# Side-chain swaps in a nanobody against a Burkholderiales pathogenicity locus protein

A tryptophan sat in a short loop of the target, with a glycine on one side and an arginine on the other. That loop, a second one and the neighbouring helices formed the site studied here on the pathogenicity locus protein from Burkholderiales. The binder was a 120-residue nanobody. All the structures and binding effects below were computed, so however believable they look, none was measured.

Target sequence: MFSQKSPTTSSSEYTAAIEDLQRIPGVGPSIAQDLYEQGWRRVDELKGVDPQALYQRQCELQGGHVDRCRLYVARCAVYFAESPHPDPEKLKWWNWKHGH

Starting nanobody: QVQLQESGGGLVQPGGSLRLSCAASGLTFSRYYASWYRQAPGKERELVATTYLSEGSTQYADSVKGRFTISRDNAKNTVSLQMNSLKPEDTAVYYCNLRSLYRYEPGNYWGQGTQVTVSS

Structure prediction before any mutation:
């Protein structure tokens, strides 16, 4: 469906975005790259995002099903972005399997 | 209420250029990701290009990189696609899409499509 291979922008801009996105619990280089390809550059941009819509966007870009744990990571990511003083238990992405 | 109007399609020879435009009303345009999709006969609709909320953020399908340029004008509520070096495989109906991922203004809106035909 859609190819993810974005042209490299500036090396410093790309690196800064990937580093910022990896602050999200459960987001490593691979998931940070996916978020970058969706157009996200900073964690605070995720405030107010619907995690289900974020997950579905990833499915659209990959042209099919994405492991459901990515929905749990998305829920955790939006919580993290919205919480200046997060509950440590809610930073464990596997705790989001049943929505919260 | 929400209205999307595409324009700019047509018949062009290989190597030629076209500029598609999509005008939007009835929504807060700056909150929407704006994309162009295309669908050739007998094929599934595919993403061609997206412009995101972040200033200057764009993404392109590999097949159009370097030839197509997406741009948006939030003041005029428009998104455009400049298509250069057109090839027969670019022949398709092109659709404007506006999408919000935000809880307080969810939406996924499609235009009716504009035909692009690249033929000698």
């Amino acid at each position: 469906m859609f190819s993810q291979k974005s042209p490299t922008t500036s090396s410093s801009e790309y690196t800064a975005a990937i580093e910022d996105l990896q602050r999200i619990p459960g987001v490593g280089p691979s998931i940070a790259q996916d978020l970058y390809e969706q157009g996200w550059r900073r964690v605070d941009e995720l405030k107010g995002v619907d995690p289900q819509a974020l997950y579905q966007r990833q499915c659209e870009l990959q042209g099919g099903h994405v492991d459901r744990c990515r929905l749990y990571v998305a829920r955790c990511a939006v919580y993290f972005a919205e919480s200046p003083h997060p509950d440590p238990e809610k930073l464990k992405w596997w705790n989001w399997k049943h929505g919260h | 209420q929400v209205q999307l109007q595409e324009s700019g399609g047509g018949l062009v020879q290989p190597g030629g250029s076209l500029r598609l435009s999509c005008a939007a009303s009835g929504l807060t345009f700056s909150r929407y990701y704006a994309s162009w999709y295309r669908q050739a006969p007998g094929k599934e609709r595919e993403l061609v290009a997206t412009t995101y909320l972040s200033e200057g953020s764009t993404q392109y399908a590999d097949s159009v990189k370097g030839r197509f340029t997406i741009s948006r004008d939030n003041a005029k509520n428009t998104v455009s696609l400049q298509m250069n070096s057109l090839k027969p495989e670019d022949t398709a109906v092109y659709y404007c899409n506006l999408r919000s991922l935000y809880r307080y203004e969810p939406g996924n809106y499609w235009g009716q499509g504009t035909q692009v035909t690249v033929s000698s």

Numbering ran sequentially along each chain, with no antibody scheme. At the start, the binder's Tyr33 in CDR1 rested on the target's Trp40. CDR2 reached target residues 37 to 45 and Arg57, while CDR3 ran along the target loop from Gly48 to Asp50. Each variant was made from, and compared with, the best design so far, called the parent sequence.

## S57T/Y102F/R103I

S57T/Y102F/R103I was predicted to bind far worse than the parent sequence and was dropped. No reliable complex emerged. In the parent, binder Ser57 and Tyr102 had hydrogen-bonded to the target's Arg41 and Glu45 backbone, respectively, and binder Arg103 had formed a salt bridge with target Glu82. Isoleucine could not supply that charge, though any of the swaps might have contributed.

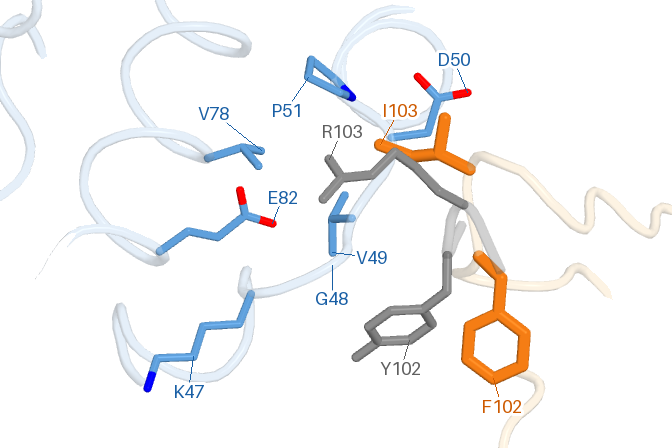
R103I and Y102F laid onto the parent's pose near target Gly48, Val49 and Glu82, with old side chains gray, new ones orange and target residues blue. Throughout, dashed lines are the polar contacts of just the one model drawn; the discussion ignores those that don't recur across predictions.

## Y52L/S54A/L101R

With Y52L/S54A/L101R, predicted binding was essentially unaffected, and the parent stayed. Binder Leu52 lost tyrosine's hydrogen bond to the target's Gln38 backbone but packed along Glu37 to Gly39. Binder Ala54 gave up a bond to target Glu45. Meanwhile, the binder's Arg101 lay against target Trp40 and its Tyr37 gained a bond to target Glu60, so gains may have offset losses.

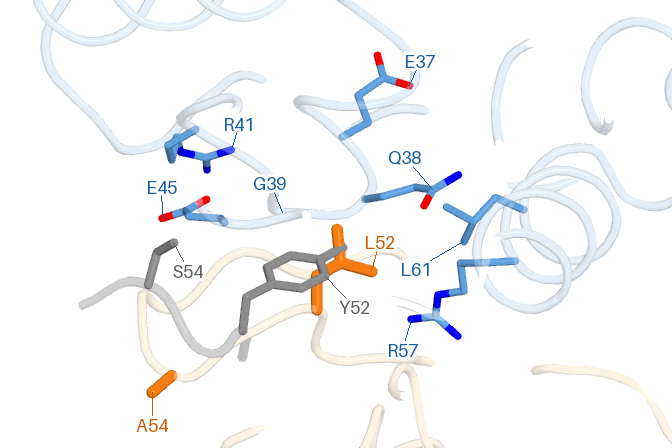
Y52L and S54A near target Glu37, Gln38, Gly39 and Glu45.

## Y52L/R99F/L101V

The Y52L/R99F/L101V variant outperformed the parent in the prediction and replaced it. At binder position 99, phenylalanine traded a salt bridge with target Glu60 for packing on the helix residues Ala53, Gln56 and Arg57. Binder Val101 nestled against target Trp40, Val49 and Ala53, keeping its backbone bond to Asp50, while binder Leu52 lay on target Glu37 and Gln38. Broader nonpolar contact plausibly outweighed the lost charge pair.

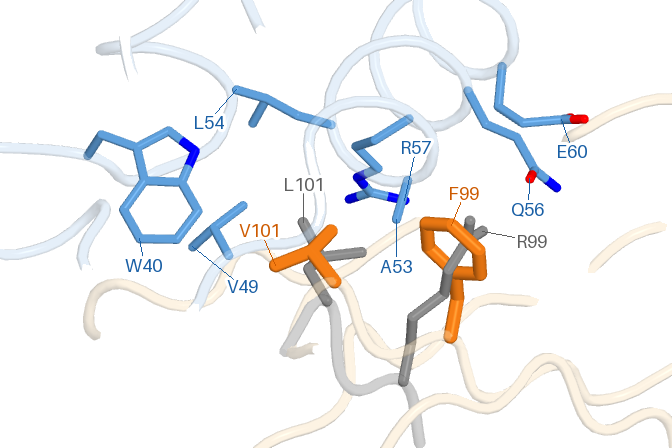
L101V and R99F beside target Trp40, Val49, Ala53, Gln56 and Arg57.

## T51S/Y102K

The T51S/Y102K variant was expected to bind far less tightly and was discarded. It gave no trustworthy pose. Binder Thr51 had bonded to target Arg57 through its backbone, which serine could also do. That cast more suspicion on position 102, where a flexible, charged lysine replaced a ring resting on target Val49.

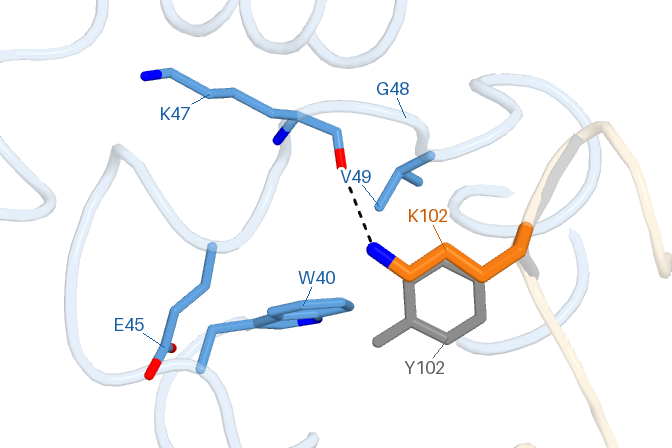
Y102K near target Trp40, Gly48 and Val49.

## S54N/V101L/Y102F

Following S54N/V101L/Y102F, the modelled binder held the target more weakly, so the parent remained. Binder Asn54 exchanged a hydrogen bond to target Arg41 for one to the Gly39 backbone. The binder's Leu101 touched target Leu54 instead of Val49, its Phe102 added contact with target Trp40, and its Phe99 lost target Gln56. Leucine may have fitted less neatly than valine, but the contacts offered no clear cause.

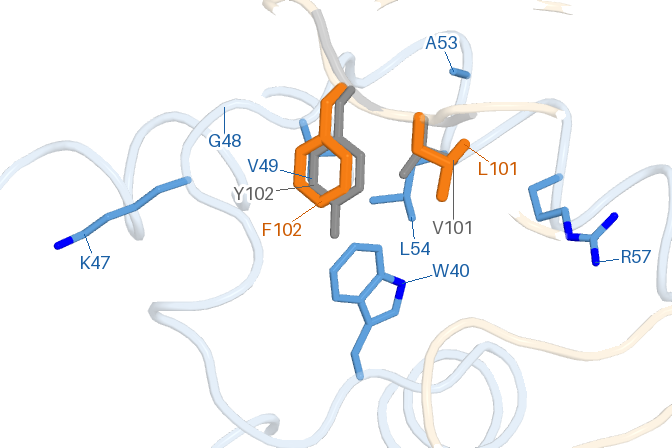
V101L and Y102F among target Trp40, Val49, Ala53 and Leu54.

## Y33R/R103G

Should the binder carry Y33R/R103G, the prediction went, its affinity would fall steeply. The variant had no dependable pose and was set aside. Binder Tyr33 had packed on target Gln38 and Arg57, where another positive charge could be repelled. Glycine at binder position 103 removed the side chain that had covered target Gly48 to Asp50 and paired with Glu82.

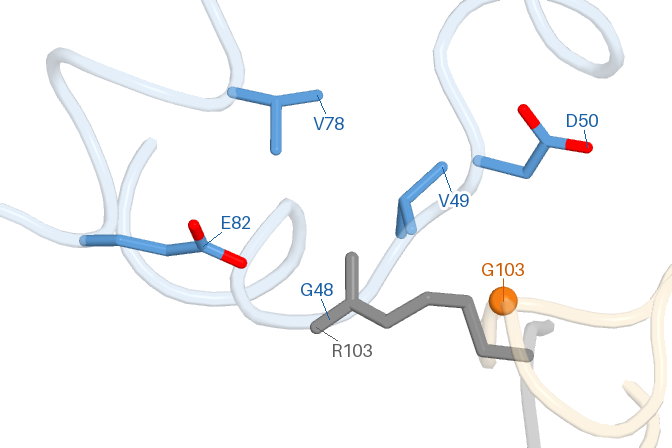
R103G near target Gly48, Val49, Asp50 and Glu82.

## Y102W/Y104S

Y102W/Y104S scored as far better in the prediction and became the parent sequence. Binder Tyr102 had packed only on target Val49, whereas tryptophan's larger ring spanned Trp40, Gly48 and Val49, bridging both target loops. Binder Tyr104 had merely grazed target Gly48, and serine made no lasting contact. Tryptophan was the likelier source of the gain, although the swaps were never separated.

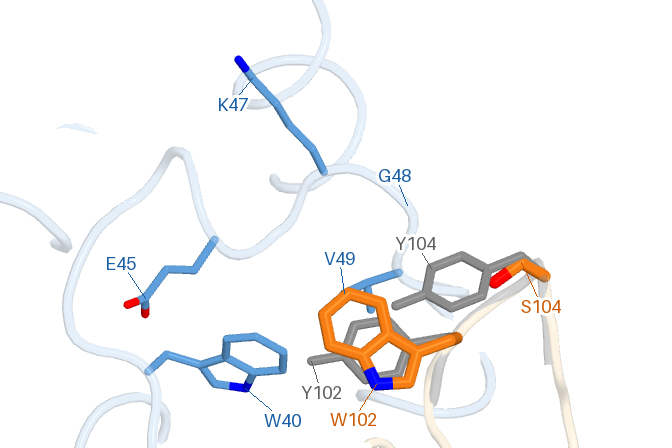
Y102W and Y104S near target Trp40, Gly48 and Val49.

## S54G/V101L/W102F

Under S54G/V101L/W102F, predicted binding suffered badly, and the swaps were not kept. Binder Phe102 reached only target Val49, and binder Leu101 again traded target Val49 for Leu54. Binder Ser54 had hardly touched the target, so the damage probably came from the poorer CDR3 fit, though glycine might also have loosened CDR2.

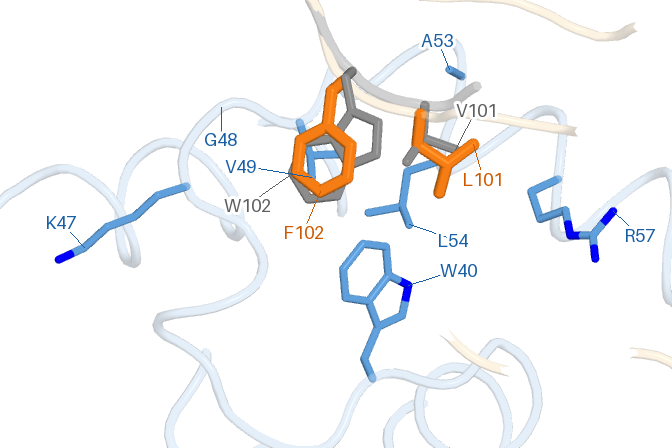
V101L and W102F beside target Trp40, Gly48, Val49 and Leu54.

## L52P/V101R/R103Y

In the model, L52P/V101R/R103Y underperformed the parent by a wide margin and was rejected. No credible complex was found. Proline could have distorted CDR2 beside target Gln38 and Gly39, binder Arg101 brought charge to a nonpolar patch, and binder Tyr103 could not form a salt bridge with target Glu82. Arginine at 101 had allowed a pose before, making the other swaps stronger suspects.

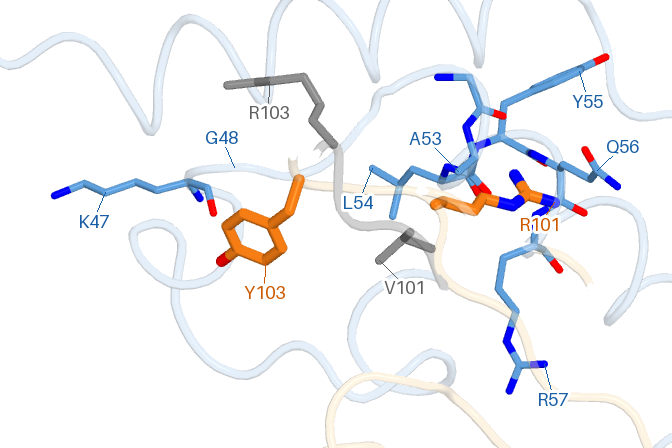
V101R and R103Y laid onto the parent's pose near target Gly48, Ala53, Leu54 and Arg57.

## T50L/S100T

The T50L/S100T variant was computed to bind much less tightly, leaving the parent in place. Binder Thr50 had hydrogen-bonded to target Arg57, while leucine, with no hydroxyl, only brushed Phe2, Arg57 and Leu61. The binder's Tyr37 also lost its bond to target Glu60. Binder position 100 skimmed target Ala53 either way, which pointed toward position 50.

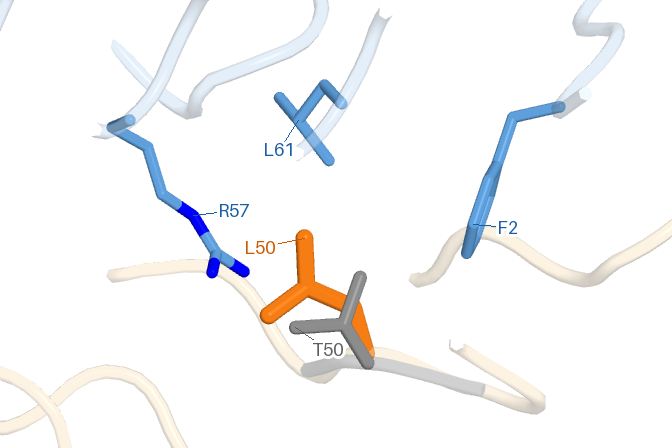
T50L near target Phe2, Arg57 and Leu61.

## G56F/F99L/V101R

After G56F/F99L/V101R, the binder was predicted to bind more weakly, and the parent stood. Binder Leu99 kept target Gln56 but lost Ala53 and Arg57. Binder Arg101 kept target Trp40 and the Asp50 backbone bond but lost Val49 and Ala53. With binder Phe56 finding no steady partner, thinner CDR3 packing was a reasonable explanation.

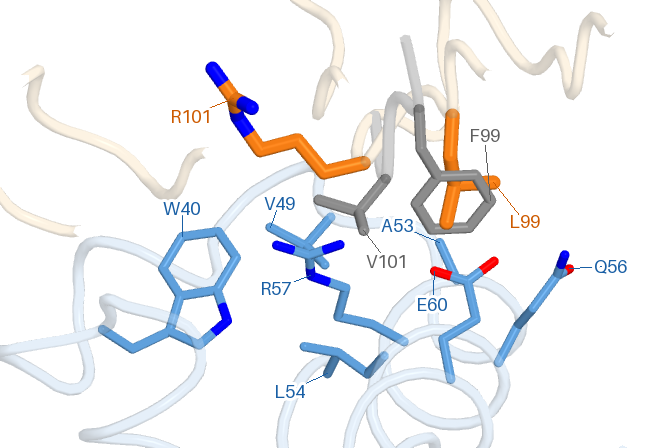
V101R and F99L near target Trp40, Val49, Ala53, Gln56 and Arg57.

## Y33G/T50A

If the binder carried Y33G/T50A, its affinity was expected to fall, so this variant went no further. Glycine erased the packing of binder Tyr33 on target Gln38 and Arg57, along with its bond to the Gln38 backbone. Binder Ala50 could not hydrogen-bond to target Arg57. Both swaps withdrew partners from that arginine, a likely source of the loss.

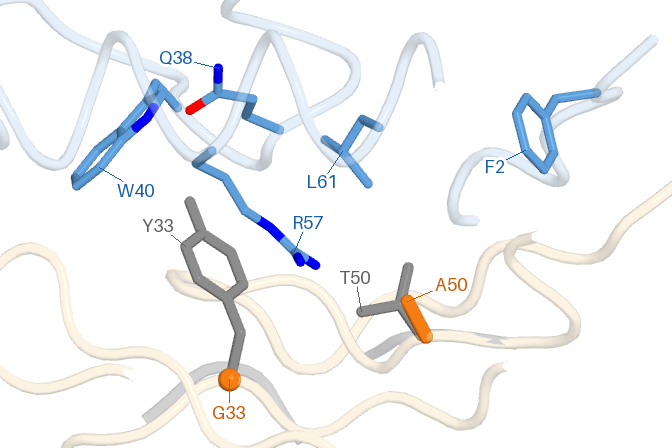
Y33G and T50A beside target Gln38, Trp40 and Arg57.

## T58A/W102F/E105D

T58A/W102F/E105D came out worse in the prediction and was dropped. Binder Ala58 lost threonine's bonds to the target's Lys5 backbone, and binder Phe102 held target Trp40 and Val49 but no longer Gly48. Binder position 105 had no stable contact before or after. The smaller ring may again have covered too little.

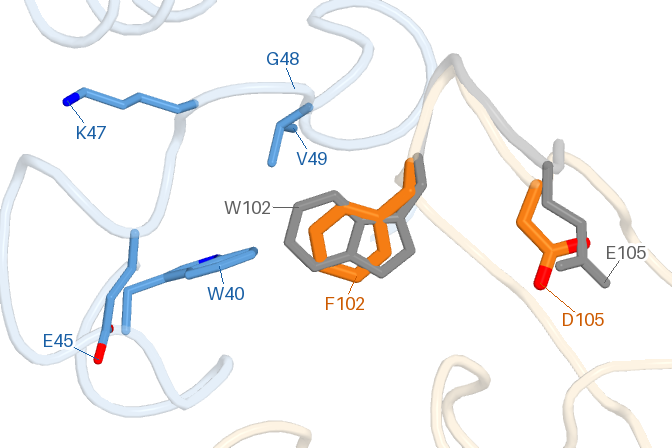
W102F and E105D, with target Trp40, Gly48 and Val49.

## Y33I/W102F

With Y33I/W102F, computed binding suffered heavily, and the parent was retained. Binder Ile33 still packed on target Arg57 but, lacking tyrosine's reach and hydroxyl, lost Gln38. Binder Phe102 touched only target Val49. A new hydrogen bond from binder Ser57 to target Arg41 apparently could not compensate.

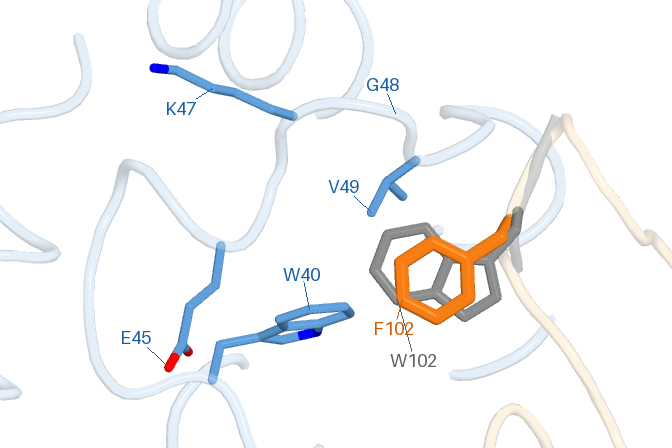
W102F beside target Trp40, Gly48 and Val49.

## L53I/T58R/F99V

The modelled L53I/T58R/F99V variant underperformed the parent and was not adopted. Binder Ile53 stayed on target Trp40 and added a backbone bond to Gln38, while binder Arg58 lost the bonds to target Lys5. Binder Val99 made no lasting contact, probably being too short to reach the target helix that phenylalanine had covered.

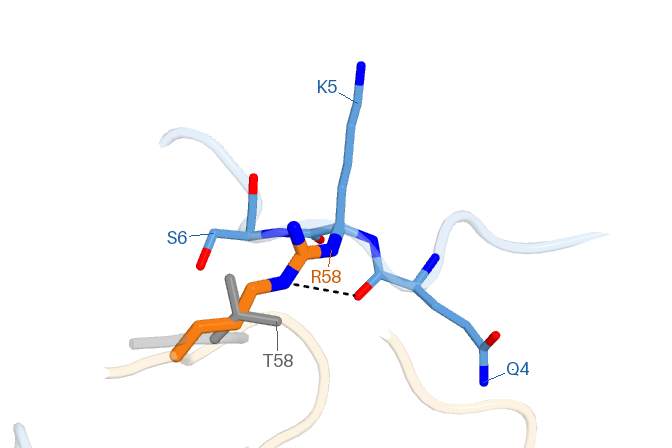
T58R near target Gln4, Lys5 and Ser6.

## Y33R/F99Q

The Y33R/F99Q variant was predicted to bind far less tightly and was discarded. Binder Arg33 lost target Gln38 and placed its positive charge close to target Arg57. The polar binder Gln99 found no steady contact, and binder Trp102 slipped off target Trp40. Repulsion and lost packing likely compounded each other.

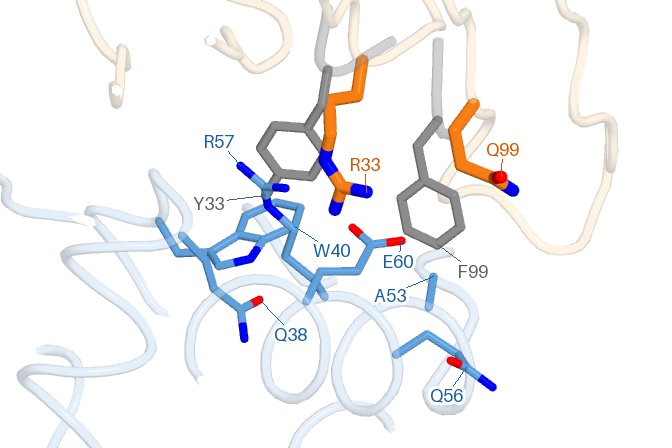
Y33R and F99Q near target Gln38, Ala53, Gln56 and Arg57.

## L52S/S54N

Following L52S/S54N, the binder was predicted to bind more strongly, and the variant became the parent sequence. Binder Leu52 had packed on target Gln38 and Gly39, which serine only brushed. Binder Asn54 lightly touched target Gly39 and Arg41, where serine had grazed Gly39. Binder Thr58 even lost its backbone bond to target Lys5. The contacts did not explain this gain.

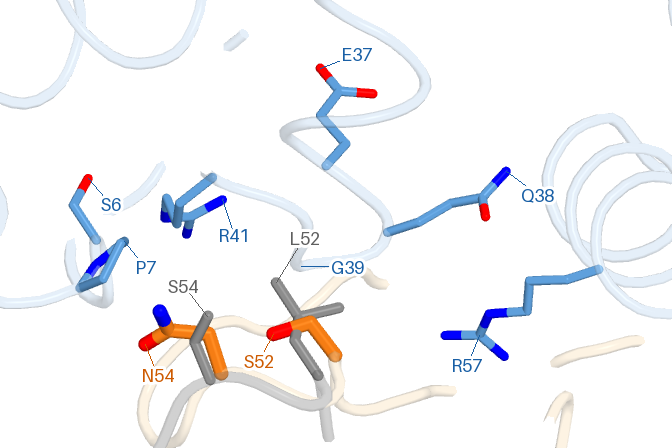
L52S and S54N near target Glu37, Gln38, Gly39 and Arg41.

## The design with Y52S/S54N/R99F/L101V/Y102W/Y104S

That last variant was the best overall. It was predicted to bind far better than the starting nanobody, with a confidently modelled interface.

Final nanobody: QVQLQESGGGLVQPGGSLRLSCAASGLTFSRYYASWYRQAPGKERELVATTSLNEGSTQYADSVKGRFTISRDNAKNTVSLQMNSLKPEDTAVYYCNLFSVWRSEPGNYWGQGTQVTVSS

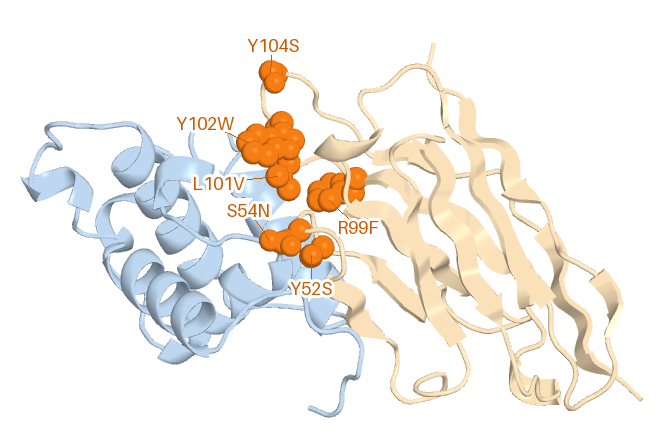
The whole final complex, with the target pale blue, the binder pale orange and the side chains changed from the start as orange spheres.

## What the target wanted from a binder

The predictions favored close nonpolar packing around the target's Trp40, Val49 and Ala53. On the binder, that meant a compact valine at 101, a broad tryptophan at 102 and a phenylalanine at 99 lying along the target helix, with binder Leu53 also resting on Trp40. Because swaps always came in groups, these preferences were inferences from recurring patterns.

They also favored specific polar partners around that patch. Binder Arg103 bonded to the backbone of the target's Gly48 loop and paired with Glu82, and every variant replacing it lost a reliable pose. Binder Tyr33 offered a ring for target Arg57 and a hydrogen bond to the Gln38 backbone, while binder Thr50 offered Arg57 a small hydroxyl-bearing partner. Modestly sized polar residues suited binder positions 52 and 54 when introduced together, for unclear reasons.

The changes the predictions argued against were positive charge at binder position 33, loss of the hydroxyl at 50, smaller or polar side chains in place of Phe99 and Trp102, bulkier ones in place of Val101, and giving up Arg103.